Researcher: What surface does this 78-residue minibinder cover on subunit F of the V-type H+-transporting ATPase from Bacillota?

Target: MDKNKIAVVGDPSSVMIFKAVGFDVFYEQEPDQIKRRLHTLADEGYVVIYITEMAASLAADVIDEYATATFPAIIPIPAGSKSLGLGMKRVKENVEKAVGADILFKEG

Starting binder: SMMSILILKNHIKSLKEQKADAEKRVEDAKARKEAAKGKDAKKFDKAEKEQYGYEGIVMIKDILIMIAKAILSAEQAQ

A model of the two together, with the target as the first chain:
Amino acid sequence: MDKNKIAVVGDPSSVMIFKAVGFDVFYEQEPDQIKRRLHTLADEGYVVIYITEMAASLAADVIDEYATATFPAIIPIPAGSKSLGLGMKRVKENVEKAVGADILFKEG
Amino acid sequence: SMMSILILKNHIKSLKEQKADAEKRVEDAKARKEAAKGKDAKKFDKAEKEQYGYEGIVMIKDILIMIAKAILSAEQAQ
């Protein structure tokens, strides 16, 4: 379970849906807060961190620092992709239809 | 880096395993929904919501796999 734990960093509108499916989500929008969050997540032993391209652009120096490290692997979520936006919309629609089921927020 | 490539490969493998589990749970929910159809409206409704939820999980795992594969390909090209 712990090796399947995924951190997601970014603005609420872009990343909130990941919380609904059980990911660890961090709403950071200011450069210094994003940088501190990345360092904290690395210190906590996260192996994979997804981050929005907007948030990544505000912490590029820290992301470059980890590019040569063993971990974490920092994975940018593309901005402006129409196919990604459509896919996320479909996920949101299914989550809304599933409200009341106790399976959401489980990862495994 | 070589370690980043290994981490990404293991992550993609884990995502694929989680997607396959979610796909199985979709089929299990569909079976429960069909068994309750016309017999138990509360069980039908619960199973239907479970189906939608697991389908959402399948979709988001597909999205994450796509994103991780793109980064893996870029790392391997360097």

Modeller: A largely hydrophobic one. The binder's first helix lies against target strand residues Val48, Tyr50, Ala73 and Ile75. Its second also reaches Tyr50 and covers target helix residues Phe18, Val21, Met88 and Val91. All structures and binding changes here are computed predictions, not measurements.

Researcher: Binder Lys61 forms a salt bridge with target Glu107, and binder Ile63 meets target Gly87 and Met88. Does Lys61Arg with Ile63Phe weaken binding?

Modeller: Yes, predicted binding is weaker. The arginine trades the salt bridge for target Phe23 and a hydrogen bond to Val21's backbone. The phenylalanine meets target Phe18, Ile77 and Met88, and hydrogen bonds to target Asn94 and Tyr50 disappear elsewhere. Either mutation could be responsible.

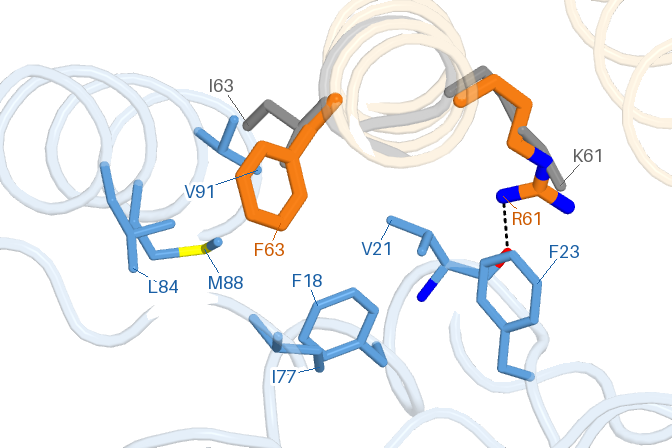
Lys61Arg and Ile63Phe, old side chains gray and new orange, with target residues including Phe18, Val21 and Met88 in blue. Each close-up shows one of several predicted models, with close polar atoms joined by dashes; the text follows the consensus of the predictions, so the two can differ.

Researcher: Binder Glu50 grazes target Ala101 and Ile103. Which binds more tightly, Glu50Arg or the starting design?

Modeller: Neither; they look equivalent in the model. Arginine gains a salt bridge with target Asp102, but binder Leu64 loses its backbone hydrogen bond to target Tyr50, perhaps offsetting it.

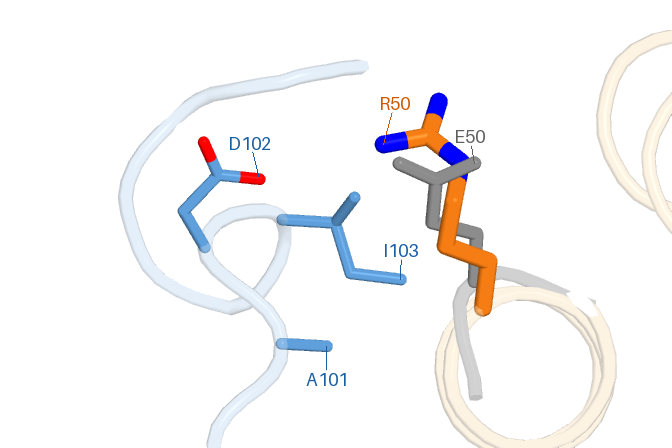
Glu50Arg beside target Ala101, Asp102 and Ile103.

Researcher: In the binder's second helix, Ile60 touches target Phe18, Val21 and Val91, while Ile67 touches target Tyr50 and Pro78. Does Ile60Leu with Ile67Phe bind better?

Modeller: Yes, predicted binding goes up, making this candidate the current lead. Both keep those partners, with leucine adding target Ile17 and Met88, and phenylalanine adding target Ile77 and Leu84. Fuller hydrophobic packing probably helps, though the credit cannot be divided.

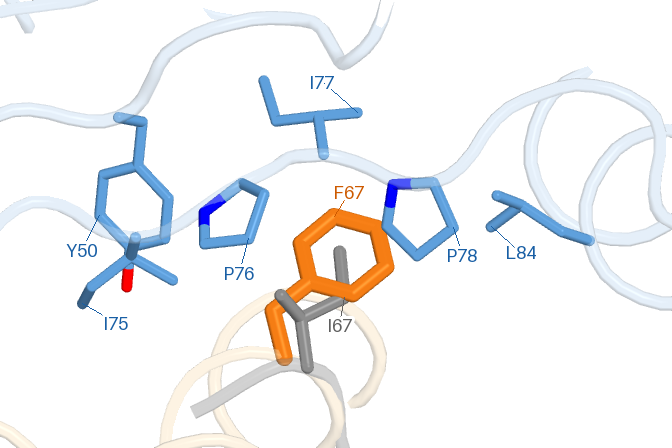
Ile67Phe among target Tyr50, Ile77, Pro78 and Leu84.

Researcher: Binder Leu8 rests on target Ala73 and Ile75, and Phe67 has the partners just described. Should Leu8Asp with Phe67Val bind worse than the current lead?

Modeller: Yes, it is predicted to be far worse, and its position on the target is too uncertain to read contacts. Burying a charge and removing a large ring could each be costly.

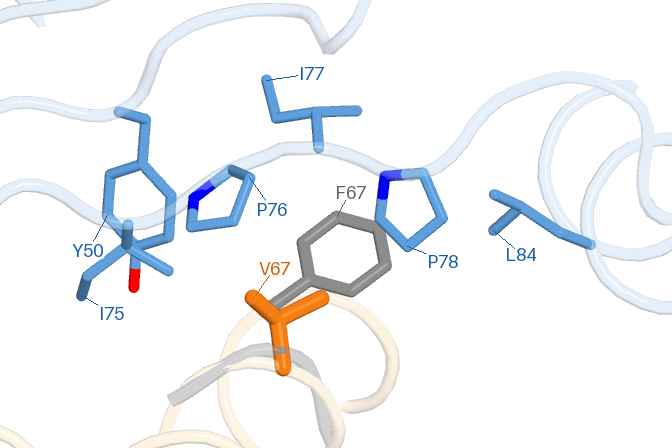
Phe67Val laid onto the earlier design's pose, near target Tyr50, Ile77 and Pro78.

Researcher: Binder Leu15 brushes target Tyr50, while binder Leu60 nestles among the target's helices. Is Leu15Phe with Leu60Phe going to bind worse?

Modeller: Yes, far worse by prediction, with no reliable placement. A ring may overcrowd position 60, but the mutation at 15 could also be responsible.

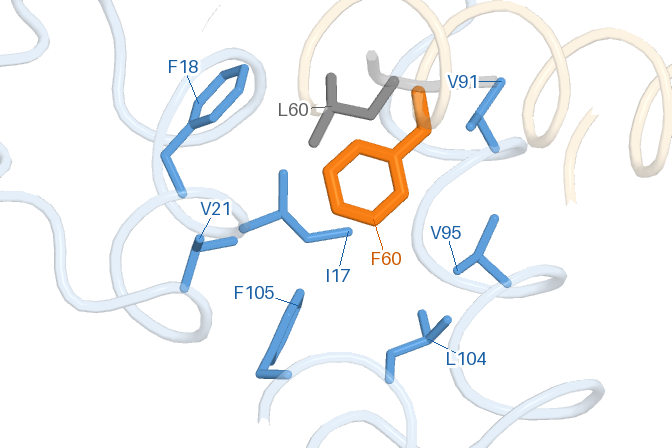
Leu60Phe with target Ile17, Phe18, Val21 and Val91.

Researcher: Ser4, early in the binder's first helix, only skims target Ala69. Does Ser4Lys make a weaker binder?

Modeller: Stronger, in fact, as modelled, and it becomes the current lead. Lysine hydrogen-bonds to the target backbone at Tyr66, Ala69 and Pro72 and lies against Ala73. Its length probably brings its amino group to carbonyl oxygens that serine cannot reach.

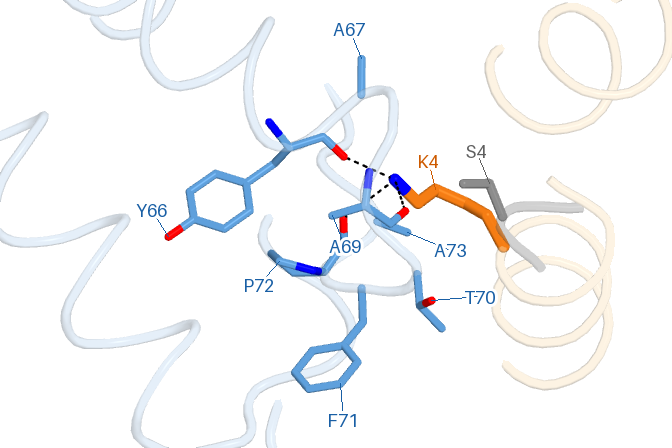
Ser4Lys beside target Tyr66, Ala69, Pro72 and Ala73.

Researcher: Binder Ala68 lightly contacts target Tyr50 and Ile75. Which binds more tightly, Ala68Ile or the current lead?

Modeller: The current lead, by a large predicted margin. The candidate has no dependable bound arrangement. A branched side chain may not fit where the second helix passes the target's strands.

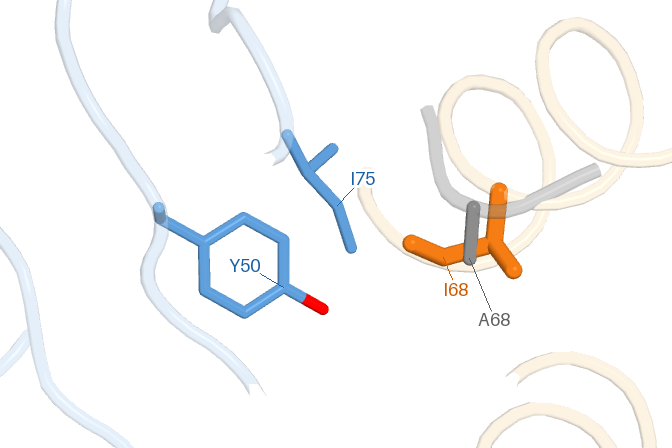
Ala68Ile next to target Tyr50 and Ile75.

Researcher: Binder Ile63 still meets target Gly87 and Met88. Does Ile63Phe alone improve binding?

Modeller: Yes, computed binding improves, and the mutation is carried forward. The ring adds target Leu84 and Val91, and binder Leu64 regains its hydrogen bond to target Tyr50. Broader coverage of that target helix probably helps. The earlier loss with this mutation may reflect Lys61Arg or the different neighbours at 60 and 67.

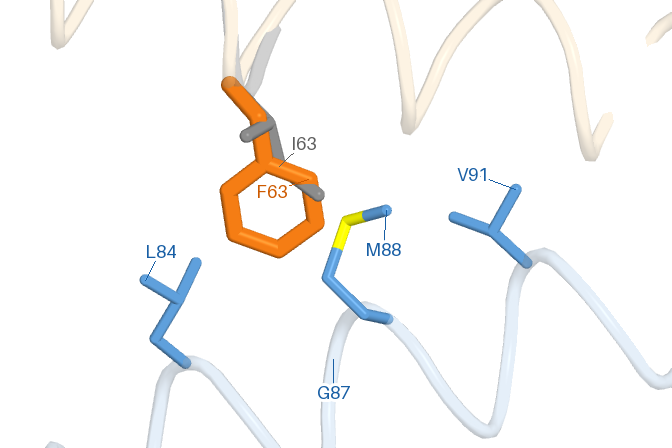
Ile63Phe against target Leu84, Gly87, Met88 and Val91.

Researcher: Binder Gln18 just reaches the target's last residue, Gly108. Should Gln18Met bind worse?

Modeller: Yes, it is expected to bind worse than the current lead. Methionine makes fuller contact with that glycine, so the contacts do not explain the loss.

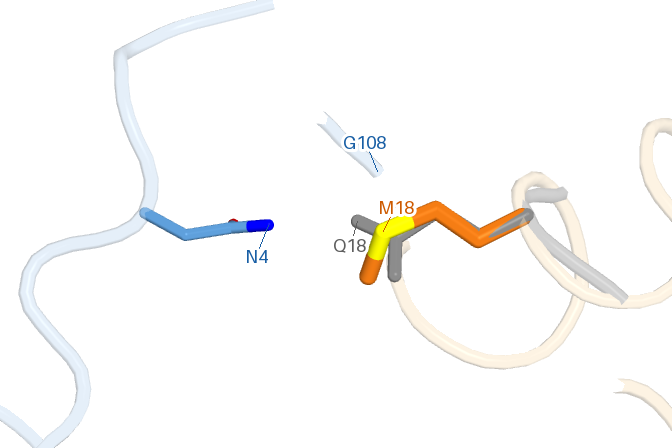
Gln18Met near target Asn4 and Gly108.

Researcher: Ile71, late in the binder's second helix, sits against target Ile75 and Pro76. Is Ile71Ala going to bind worse?

Modeller: No, better in the prediction, and it becomes the current lead. Alanine keeps only target Ile75. Less bulk might let the helix settle, though the contacts alone do not show why it helps.

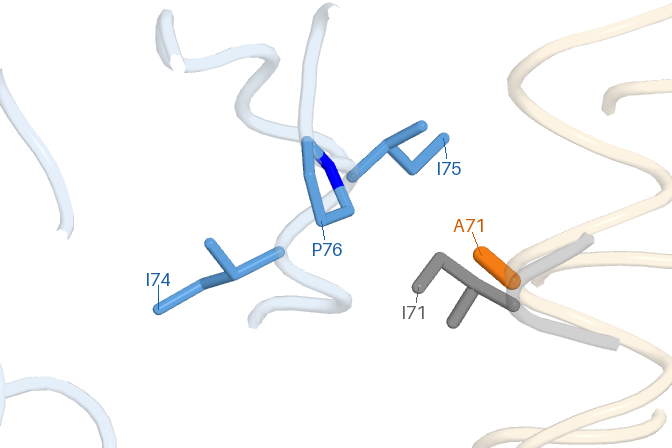
Ile71Ala beside target Ile74, Ile75 and Pro76.

Researcher: Binder Met2 has no lasting contact with the target. Does Met2Lys weaken binding?

Modeller: No, predicted binding is equivalent, so the current lead stays. Lysine finds no steady partner either, which probably explains the indifference.

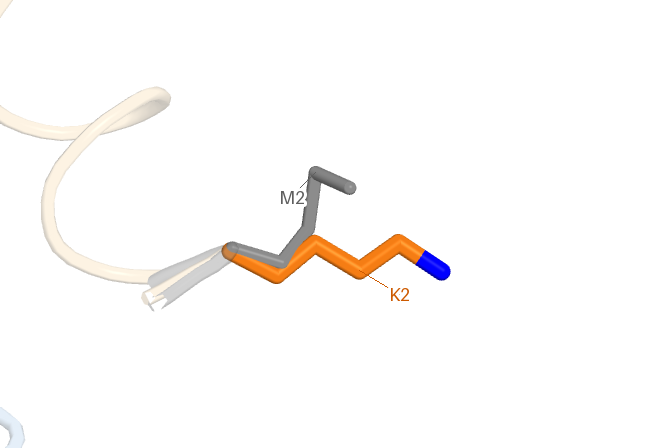
Met2Lys, with no target residue close enough to draw.

Researcher: Binder Phe44 has no regular target partner, while Phe67 touches target Tyr50, Ile77, Pro78 and Leu84. Which binds more tightly, Phe44Glu with Phe67Trp or the current lead?

Modeller: Neither; the predictions are about level. Glutamate stays out of the interface, and tryptophan exchanges target Leu84 for Phe18, plausibly an even trade.

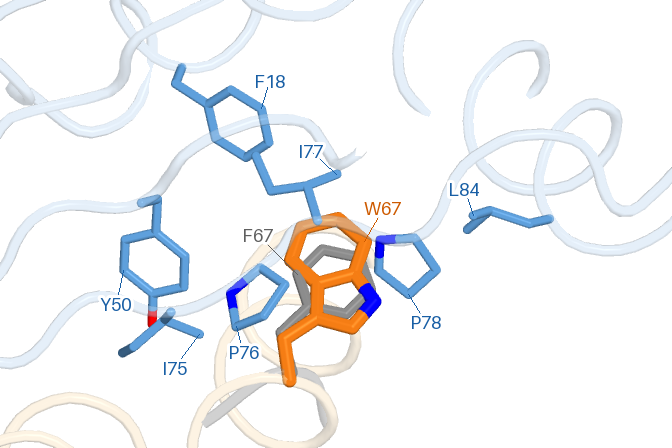
Phe67Trp among target Phe18, Tyr50, Ile77 and Leu84.

Researcher: Does Phe67Trp alone, replacing that same ring, bind better?

Modeller: No, modelled binding stays about the same. Tryptophan makes the same exchange, suggesting that either aromatic side chain suits this patch.

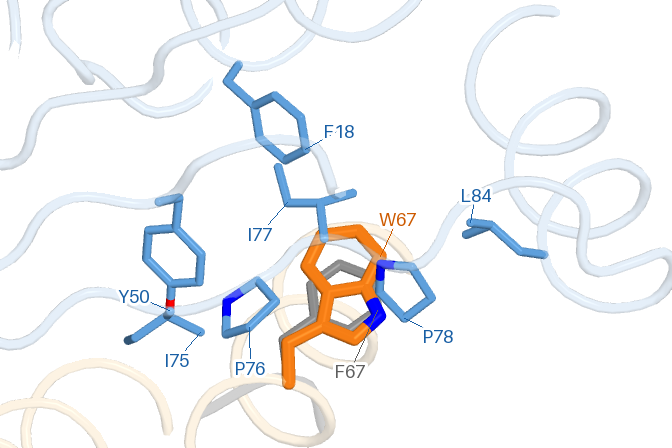
Phe67Trp with target Phe18, Tyr50 and Pro78.

Researcher: Binder Lys69 makes no consistent target contact. Should Lys69Glu together with Phe67Trp bind worse?

Modeller: No, it is expected to roughly match the current lead, which keeps Phe67. Tryptophan repeats its contacts, and the reversed charge probably matters little because glutamate does not engage the target.

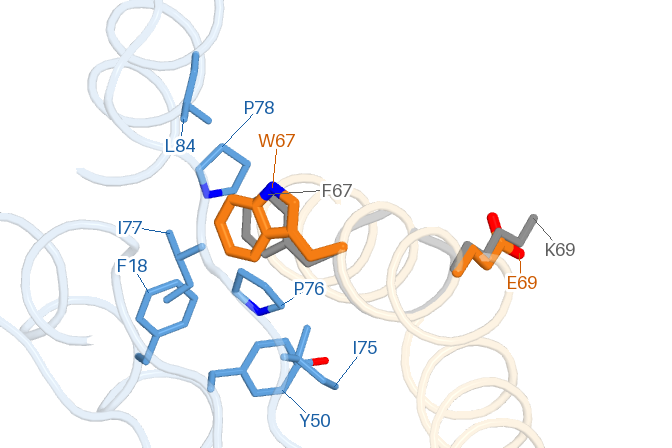
Phe67Trp and Lys69Glu, with target Phe18, Tyr50 and Ile77.

Researcher: In the current lead, Lys4 hydrogen-bonds to the target backbone at Tyr66, Ala67 and Ala69 and touches Thr70 and Ala73. Does Lys4Tyr make a weaker binder?

Modeller: Yes, weaker by prediction. Tyrosine keeps target Ala73 and bonds to Ile74's backbone, but loses lysine's hydrogen bonds. A neutral hydroxyl probably cannot replace a charged group that serves several carbonyls.

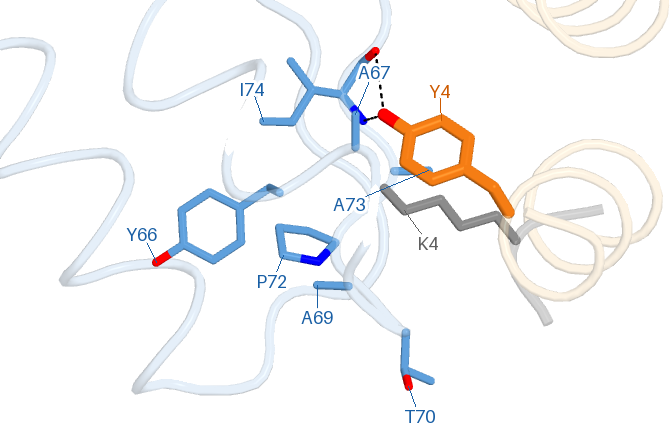
Lys4Tyr near target Tyr66, Ala69, Ala73 and Ile74.

Researcher: Binder Gly56 grazes target Val91 and Asn94. Is Gly56Ala going to bind worse?

Modeller: No, about equally in the model, so glycine stays. Alanine only skims those residues and target Val95. Its methyl group seems tolerated, but contacts gained nearby by binder Tyr52 and Ile57 bring no clear benefit.

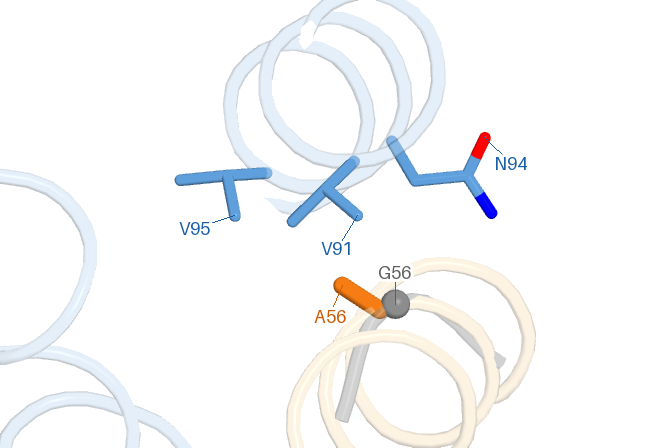
Gly56Ala beside target Val91, Asn94 and Val95.

Researcher: Which candidate ranks highest overall?

Modeller: The one carrying Ser4Lys, Ile60Leu, Ile63Phe, Ile67Phe and Ile71Ala. It is predicted to bind far better than the start, with a confidently modelled interface.

Its sequence: SMMKILILKNHIKSLKEQKADAEKRVEDAKARKEAAKGKDAKKFDKAEKEQYGYEGIVMLKDFLIMFAKAALSAEQAQ

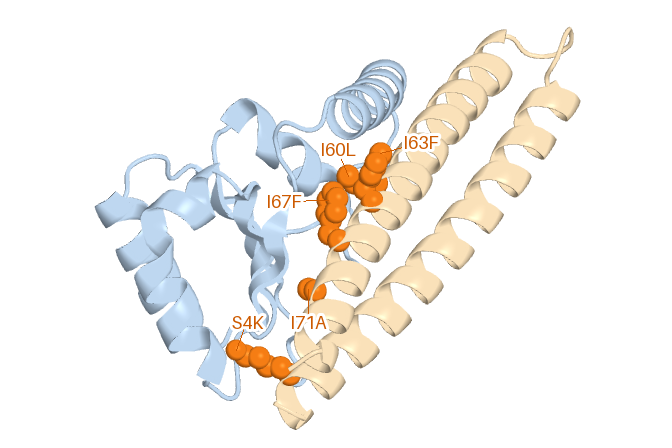
The whole final complex, target pale blue and binder pale orange, with side chains that differ from the start as orange spheres.

Researcher: What does this target want from a binder?

Modeller: The predictions favor a hydrophobic face on the binder's second helix. That means leucine at 60 between target Phe18 and Val91, phenylalanine at 63 over target Gly87 and Met88, and phenylalanine or tryptophan at 67 beside target Tyr50 and Pro78. Small alanines are preferred to isoleucines at 68 and 71.

On the first helix, they favor lysine at 4 to donate hydrogen bonds to the target backbone. Binder His11 and Leu64 both engage target Tyr50, though no candidate varies them. Charge changes at binder positions 2, 44, 50 and 69 appear to offer little.

They argue against isoleucine at 68, tyrosine at 4 and methionine at 18. Leu8Asp with Phe67Val, Leu15Phe with Leu60Phe, and Lys61Arg with Ile63Phe are also disfavored, though that evidence applies only to each pair.